Researcher: The target is a carrier domain-containing protein from Pseudonocardia: MTTLTDDDARAIVLDALRAVAPGPELDALGPHDDLRDTLGLDSLDFLAVVRRVSERSGRRIEEDDYGRLGDLEGWVALLAGGG

The starting binder is an antibody Fv: VH: EVQLVESGGGLVQPGGSLRLSCAASGFTLHYDLMNWVRQAPGKGLEWVGEIFDVEVFGTTHYAESVKGRFTISRDDSKNSLYLQMNSLKTEDTAVYYCARLTVELLSDDGLEFGFDPWGQGTTVTVSS VL: DIVMTQTPLSLSVTPGQPASISCKSSQSLPRSRIHSPMNWVLQKPGQSPQRLIYEDPRRVSGVPDRFSGSGSGTDFTLKISRVEAEDVGVYYCMQFRRPKTFGQGTKLEIK

Backbone model:
């Protein structure tokens, strides 16, 4: 099993977020900032991020995981195996 | 194999209420972005509203024409979606469809959204 | 609200001939650069709507080669290279931001 580092996981997530919500808000994103509120994401954007991260990381993201993906740290924890 | 089946349509007087059901099979609808779409007789398609059970994204959203009168909900134990329609008006007369939003990955790393599947529809007639 | 405007609203085509349907959005569709901002829906006579699957070089499989889609920004086109009897129905474009909206529909008939 290939284990992603926190830095690799973060890079994948930030790349996916940049694809749906580029701009200064993303550049200034803190690890615990609420992604919806900070980036103006709607449910369509969220589904696009999930699909893109899953493809890039090779990880299946289960629907049970969605509630923990409200901030960057939640994403990193899921992908880096720390979660 | 993936299928949606609407039911609960009928004849109702203006000001009345009706509850539509949409049963899903072949997938678990709990985490999918589900939609109601309607079509008045001889008219085009009109989006009614959506439910996506990720609370941070504001679970339900509605078209302005039905906001405050219609409520979308679901029952995970029955794998079913509901549309509660209150204070019905003659302009609410339509065939009502439920539909699942899908996201397809394209070969150039792009994404495409679509409604698939659609149900067969259930007819609501609001008339005196 | 994003208004989706289709032209023509009605189209009568001799079998085997091409057809083209235009869809224009009232504003450039939104900030994502990685996903299609819209899609096409077909409603055949007496049936429920269905997602139209059409040839797209980015798709891996599974579409009739006589349907193709193109466009960006505000202007989108669905083309049918040779119309067949089974293609009759009403074609809608739709966009996925809230509130989700459809074009008025284009009725395709065989003459």
């Amino acid at each position: 099993m290939t284990t992603l580092t926190d830095d690799d996981a973060r890079a994948i997530v930030l790349d996916a977020l940049r694809a749906v919500a580029p701009g200064p808000e993303l550049d200034a994103l803190g690890p615990h900032d609420d992604l919806r509120d900070t980036l103006g994401l709607d449910s369509l954007d969220f589904l696009a991020v999930v699909r893109r991260v899953s493809e890039r990381s090779g990880r299946r993201i289960e629907e049970d995981d969605y509630g923990r993906l409200g901030d960057l740290e939640g994403w990193v924890a899921l992908l880096a195996g720390g979660g | 194999e993936v299928q949606l089946v609407e039911s609960g349509g009928g004849l109702v007087q203006p000001g009345g209420s009706l509850r539509l059901s949409c049963a899903a099979s072949g997938f678990t609808l709990h985490y999918d972005l589900m939609n109601w779409v309607r079509q008045a007789p001889g008219k085009g398609l009109e989006w009614v509203g959506e439910i996506f059970d990720v609370e941070v994204f504001g679970t339900t959203h509605y078209a302005e024409s039905v906001k405050g009168r219609f409520t979308i909900s679901r029952d995970d134990s029955k794998n079913s979606l509901y549309l509660q329609m209150n204070s019905l008006k003659t302009e609410d007369t339509a065939v009502y469809y439920c539909a699942r939003l899908t996201v397809e990955l394209l070969s150039d790393d792009g994404l495409e959204f679509g409604f698939d599947p659609w149900g067969q529809g259930t007819t609501v007639t609001v008339s005196s | 609200d994003i208004v989706m405007t289709q032209t023509p609203l009605s189209l009568s085509v001799t079998p085997g001939q091409p057809a083209s349907i235009s869809c224009k959005s009232s504003q450039s569709l939104p900030r994502s650069r990685i996903h299609s901002p819209m899609n096409w829906v077909l409603q055949k006579p007496g049936q429920s709507p269905q997602r139209l699957i059409y040839e797209d070089p980015r798709r891996v499989s599974g579409v009739p080669d006589r349907f193709s889609g193109s466009g960006s920004g505000t202007d989108f086109t669905l083309k049918i290279s040779r119309v067949e009897a089974e293609d009759v129905g009403v074609y809608y474009c739709m966009q996925f931001r809230r509130p989700k909206t459809f074009g008025q529909g284009t009725k395709l008939e065989i003459k």

Where do they meet?

Modeller: At a mostly helical site, where the target's Leu44, Phe46, Leu47 and Tyr66 lie among charged residues such as Asp42, Asp45, Arg51 and Arg52. Every structure and binding outcome here is computed, not measured. HC and LC mark the binder's heavy and light chains, and unprefixed residues are the target's. Numbering runs sequentially along each chain.

Researcher: The first round is HC L111D, in CDR-H3, where the leucine rests against Ala48 and Arg51. Would the binder hold on more firmly?

Modeller: No, less firmly, by prediction, so the start remains the running best. No reliable pose emerges. Placing a charge against nonpolar Ala48 is probably costly.

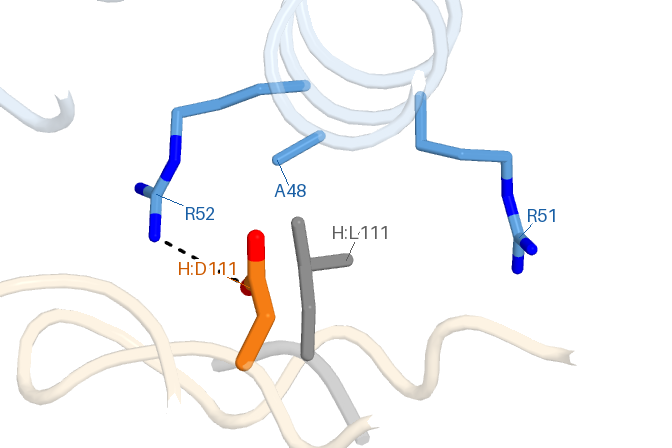
HC L111D beside Ala48, Arg51 and Arg52, with the old side chain gray, the new one orange and target residues blue. Each close-up shows one of several predicted models, with close polar atoms joined by dashes; a bond that most other predictions lack is treated as absent in the text.

Researcher: Next come HC G58R and LC S32I. The CDR-H2 glycine has no stable contact, and the CDR-L1 serine grazes Ala19 and Val20. Does the pair raise, lower or preserve binding?

Modeller: It raises predicted binding, and both are carried forward. HC Arg58 only brushes Arg36, and LC Ile32 brushes Ala19. HC Val56 trades its backbone hydrogen bond to Arg36 for packing against Phe46, Tyr66 and Gly70, while LC Arg33 loses its backbone bond to Ala19. The repacking may explain the gain, but neither mutation can be credited alone.

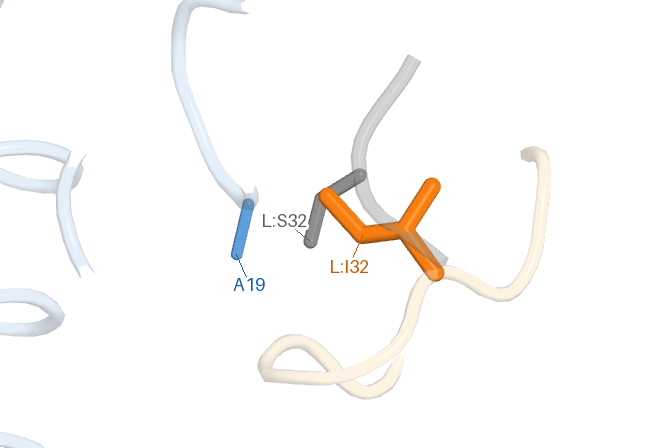
LC S32I near Ala19, with the old binder laid onto the new pose.

Researcher: HC Glu55, in CDR-H2, lies against Gly67. Tell me plainly whether HC E55P helps or harms.

Modeller: It helps predicted binding greatly and joins the running best. The proline meets Tyr66, as does HC Tyr31. HC Val56 moves from Tyr66 to Leu69, and LC Phe96 contacts Leu44. Proline may steady the loop while offering the aromatic ring a nonpolar surface.

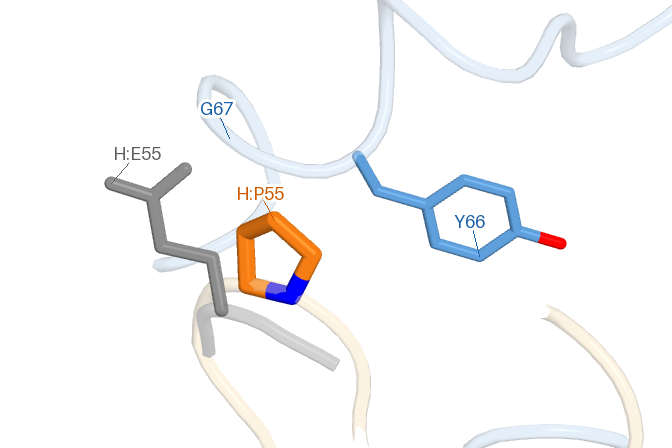
HC E55P with Tyr66 and Gly67.

Researcher: HC Val56 now touches Phe46, Gly67, Leu69 and Gly70, and HC Asp109 in CDR-H3 forms salt bridges with Arg52 and Arg56. What is the net effect of HC V56L with HC D109T?

Modeller: A predicted loss, so neither stays. The leucine adds contact with Arg36 and Tyr66, but the threonine scarcely reaches Arg52, and HC Glu50 loses its hydrogen bond to Ser43. The missing salt bridges may outweigh the added packing, though the mutations aren't separated.

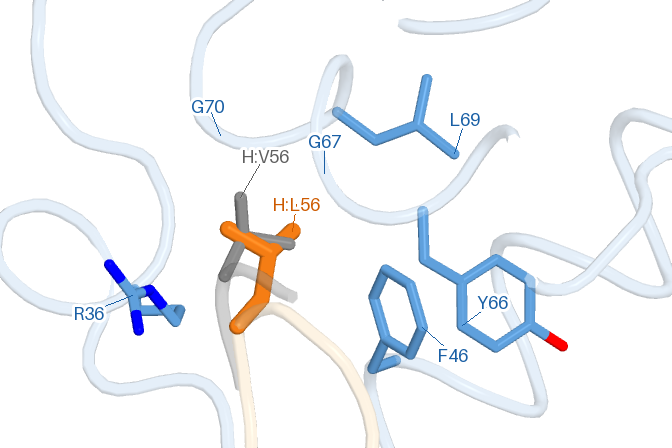
HC V56L among Arg36, Phe46, Tyr66, Gly67, Leu69 and Gly70.

Researcher: HC Arg58 skims Arg36, and LC Ile32 lightly touches Ala19, Val20, Leu44 and Ala48. With HC R58H and LC I32G, would the hold be firmer?

Modeller: No, the modelled hold is weaker, and both are dropped. The histidine still skims Arg36 and the glycine Ala19, but LC Phe96 leaves Leu44. Glycine might loosen CDR-L1, although such faint contacts explain little.

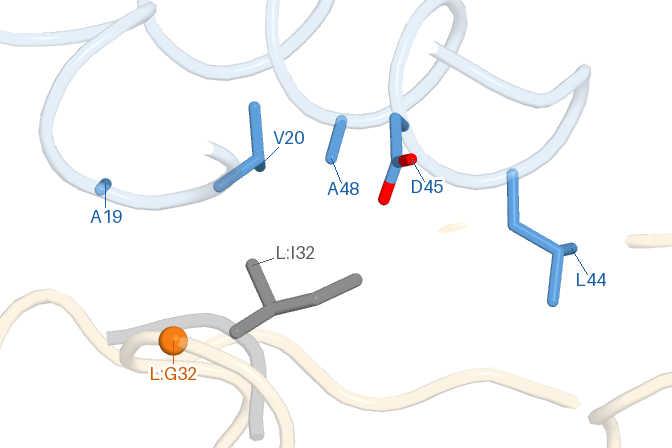
LC I32G with Ala19, Val20, Leu44, Asp45 and Ala48.

Researcher: HC Glu50, in CDR-H2, hydrogen-bonds to Ser43. Does HC E50R raise, lower or preserve binding?

Modeller: It lowers predicted binding sharply and is rejected. The binder can't be placed with confidence. A longer, oppositely charged side chain probably fits poorly beside Ser43.

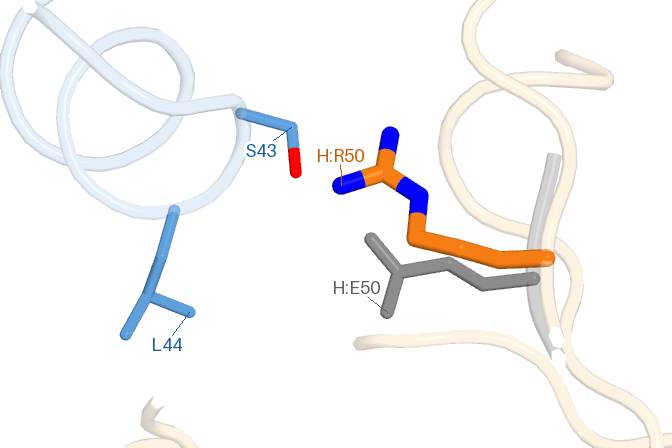
HC E50R near Ser43 and Leu44, with the variant laid onto the earlier design's pose.

Researcher: HC Phe57, in the same loop, nestles against Arg36, Leu41, Asp42, Ser43 and Phe46, while HC Arg58 just reaches Arg36. Do HC F57M and HC R58H help or harm?

Modeller: They harm computed binding, so the running best stands. Methionine misses Leu41, histidine makes no lasting contact, and the bond from HC Glu50 to Ser43 disappears. A flat ring may fill this spot better, but HC R58H appears in another losing pair and could share the blame.

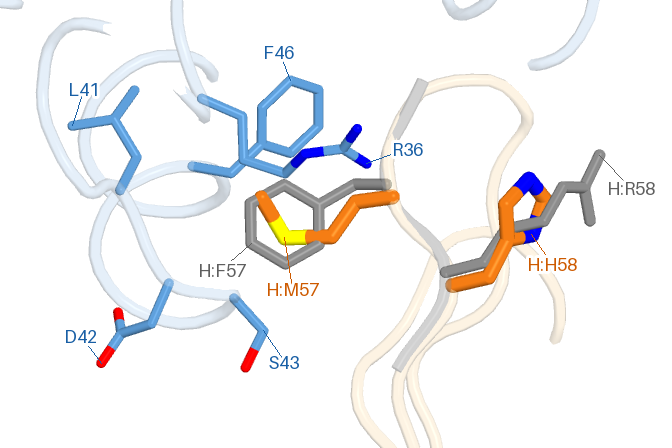
HC F57M and HC R58H with Arg36, Leu41, Asp42, Ser43 and Phe46.

Researcher: HC Phe52, also in CDR-H2, covers Ser43, Phe46 and Leu47. What is the net effect of HC F52S?

Modeller: A large predicted loss, and the phenylalanine stays. There is no dependable pose to inspect, but a small polar serine presumably leaves this hydrophobic patch uncovered.

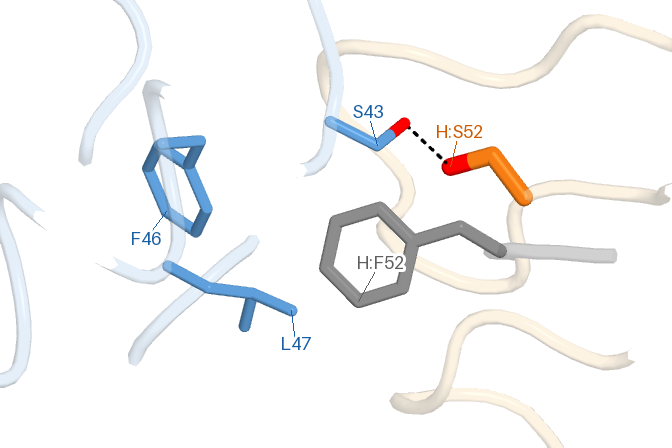
HC F52S beside Ser43, Phe46 and Leu47.

Researcher: HC Tyr31 in CDR-H1 leans on Glu63 and Tyr66, and LC Arg98 in CDR-L3 forms a salt bridge with Asp42. Would HC Y31D with LC R98E hold more firmly?

Modeller: Yes, more firmly in the prediction, and both enter the running best. HC Asp31 touches Tyr66 and hydrogen-bonds to it, and LC Ile32 settles against Ala19. However, LC Glu98 has no stable partner, HC Leu111 leaves Arg51, and framework HC Asp76 approaches like-charged Glu63. The new hydrogen bond may contribute, but these mixed changes don't fully explain the gain.

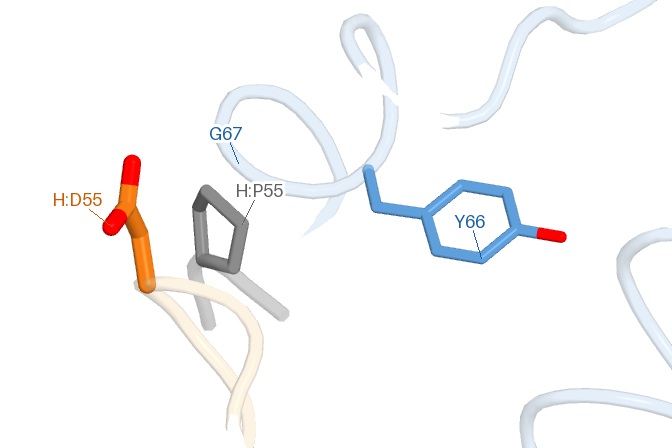
HC P55D with Tyr66 and Gly67.

Researcher: Before that round comes HC H30R with HC P55D, made on the running best without HC Y31D and LC R98E. The CDR-H1 histidine hydrogen-bonds to Glu63, and the proline rests on Tyr66. Does that pair raise, lower or preserve binding?

Modeller: It lowers predicted binding greatly and is discarded. HC Arg30 finds no steady partner, and HC Asp55 lies against Gly67, as glutamate does at that position. This fits a preference for proline over an acid, though the lost hydrogen bond may matter too. The design carried onward is the one with HC Y31D and LC R98E.

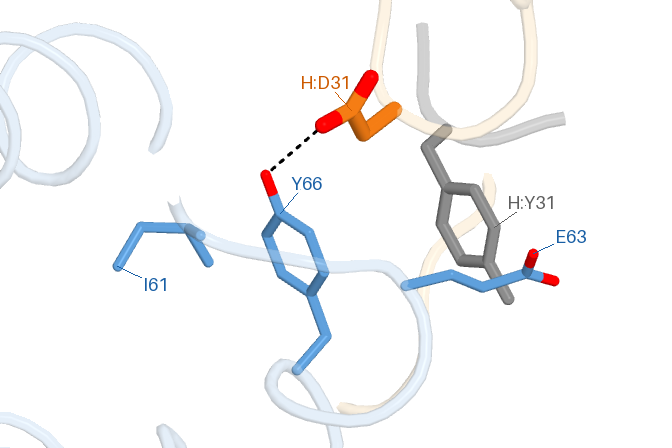
HC Y31D with Ile61, Glu63 and Tyr66.

Researcher: In that design HC Glu50 only grazes Ser43, while HC Phe57 still meets Arg36, Leu41, Asp42, Ser43 and Phe46. Do HC E50R and HC F57W help or harm?

Modeller: They harm predicted binding badly, and neither is kept. The arginine grazes Ser43, tryptophan loses Asp42 and Ser43, and HC Asp31 comes off Tyr66. Added bulk may shift the interface. Since HC E50R is damaging alone, the tryptophan's share is uncertain.

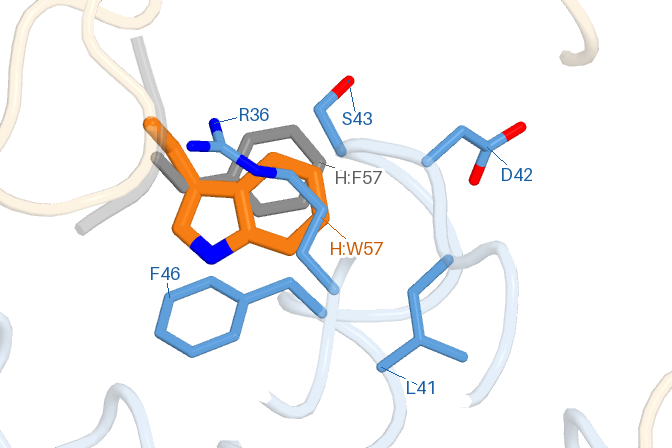
HC F57W among Arg36, Leu41, Asp42, Ser43 and Phe46.

Researcher: LC Arg97, in CDR-L3, forms salt bridges with Asp42 and Asp45 and lies along Leu44. What is the net effect of LC R97Y?

Modeller: A loss in computed binding, so arginine stays. Tyrosine makes no stable contact, LC Phe96 leaves Leu44, and LC Arg33 loses Asp15 and its packing against Ala19. A neutral ring probably cannot replace the positive charge at this acidic patch.

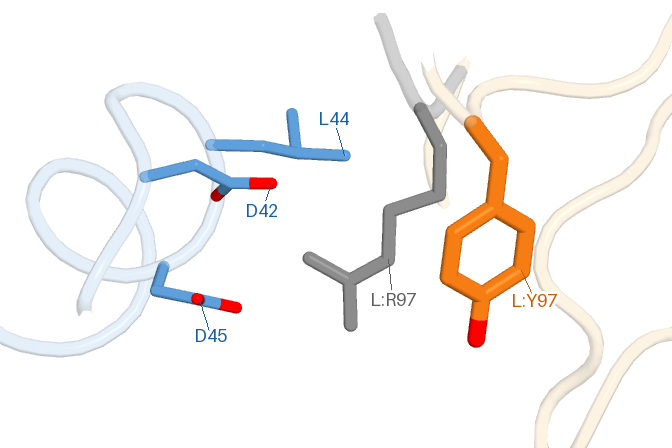
LC R97Y beside Asp42, Leu44 and Asp45.

Researcher: HC Phe52 covers Ser43, Phe46 and Leu47. LC Arg33, in CDR-L1, forms a salt bridge with Asp15 and touches Ala19 and like-charged Arg52. Would HC F52W with LC R33N hold more firmly?

Modeller: No, less firmly as modelled, leaving the running best unchanged. Tryptophan keeps the old contacts and adds Tyr66, while asparagine bonds to Ala19 through the backbone but loses Asp15. Despite new salt bridges elsewhere, HC Asp31 loses its hydrogen bond to Tyr66, and HC Val56 leaves Phe46 and Leu69. Crowding by the larger ring or the lost Asp15 pairing could be responsible.

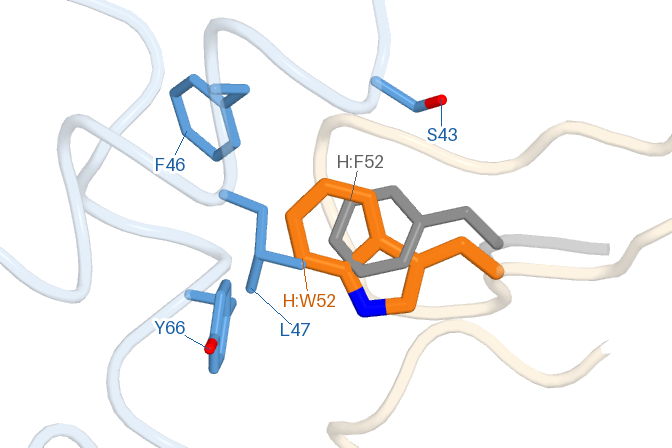
HC F52W with Ser43, Phe46, Leu47 and Tyr66.

Researcher: In CDR-H3, HC Leu101 touches Leu44, and HC Val103 meets Arg51 through packing and a backbone hydrogen bond. Do HC L101W and HC V103Y raise, lower or preserve binding?

Modeller: They lower expected binding steeply and are dropped. No trustworthy pose results. The rings may be too bulky against this helix, though either alone could be the problem.

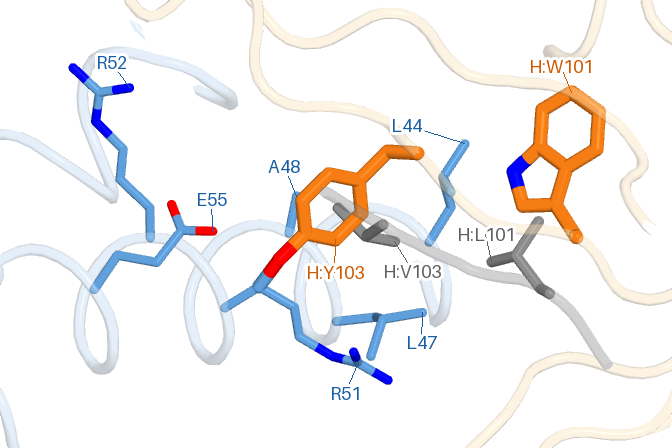
HC L101W and HC V103Y near Leu44, Leu47, Ala48, Arg51, Arg52 and Glu55.

Researcher: HC Glu50 brushes Ser43, and LC Arg97 engages Asp42, Asp45 and Leu44. Does HC E50V with LC R97S help or harm?

Modeller: It harms predicted binding severely and isn't kept. Neither new residue holds a target contact, and HC Val56 loses Leu69. Losing the salt bridges probably hurts, as with LC R97Y, and removing the glutamate may add to the cost.

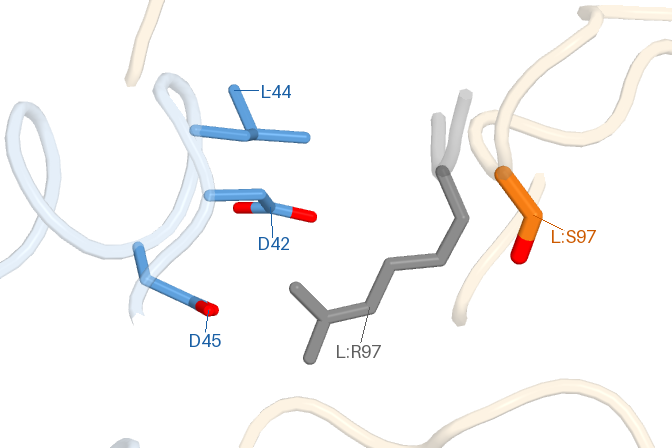
LC R97S with Asp42, Leu44 and Asp45.

Researcher: Which design is best overall?

Modeller: The one carrying HC Y31D, HC E55P, HC G58R, LC S32I and LC R98E, predicted to bind far better than the start: VH: EVQLVESGGGLVQPGGSLRLSCAASGFTLHDDLMNWVRQAPGKGLEWVGEIFDVPVFRTTHYAESVKGRFTISRDDSKNSLYLQMNSLKTEDTAVYYCARLTVELLSDDGLEFGFDPWGQGTTVTVSS VL: DIVMTQTPLSLSVTPGQPASISCKSSQSLPRIRIHSPMNWVLQKPGQSPQRLIYEDPRRVSGVPDRFSGSGSGTDFTLKISRVEAEDVGVYYCMQFREPKTFGQGTKLEIK

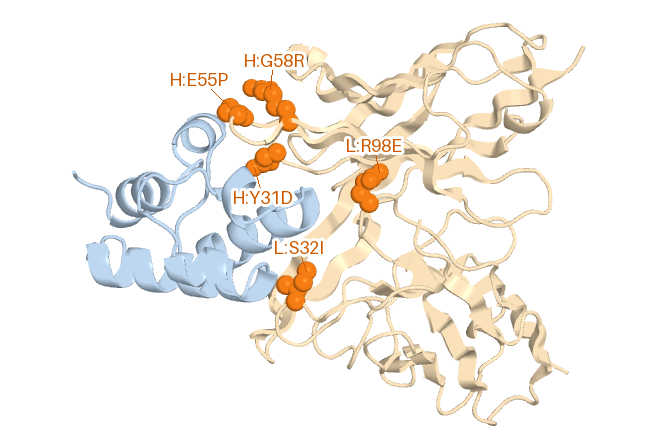
The final complex, with the target pale blue, the binder pale orange and side chains that differ from the start as orange spheres.

Researcher: What does this target want from a binder?

Modeller: The predictions favor a closely fitted nonpolar centre. In CDR-H2, that means HC Phe52 and HC Phe57 around Ser43 and Phe46, HC Val56 against Phe46 and Leu69, and HC Pro55 on Tyr66. In CDR-H3, aliphatic HC Leu101, HC Val103 and HC Leu111 follow the helix from Leu44 to Arg51.

Around that centre they favor complementary charges: LC Arg97 with Asp42 and Asp45, and, on evidence from paired mutations, HC Asp109 with Arg52 and Arg56, and LC Arg33 with Asp15. HC Arg58 with LC Ile32, and HC Asp31 with LC Glu98, are supported only as pairs.

They disfavor arginine in place of HC Glu50, acids at HC positions 55 and 111, a small polar residue at HC position 52, and removing the charge of LC Arg97. Larger rings in the centre also look unpromising, since extra contacts there need not bring stronger predicted binding.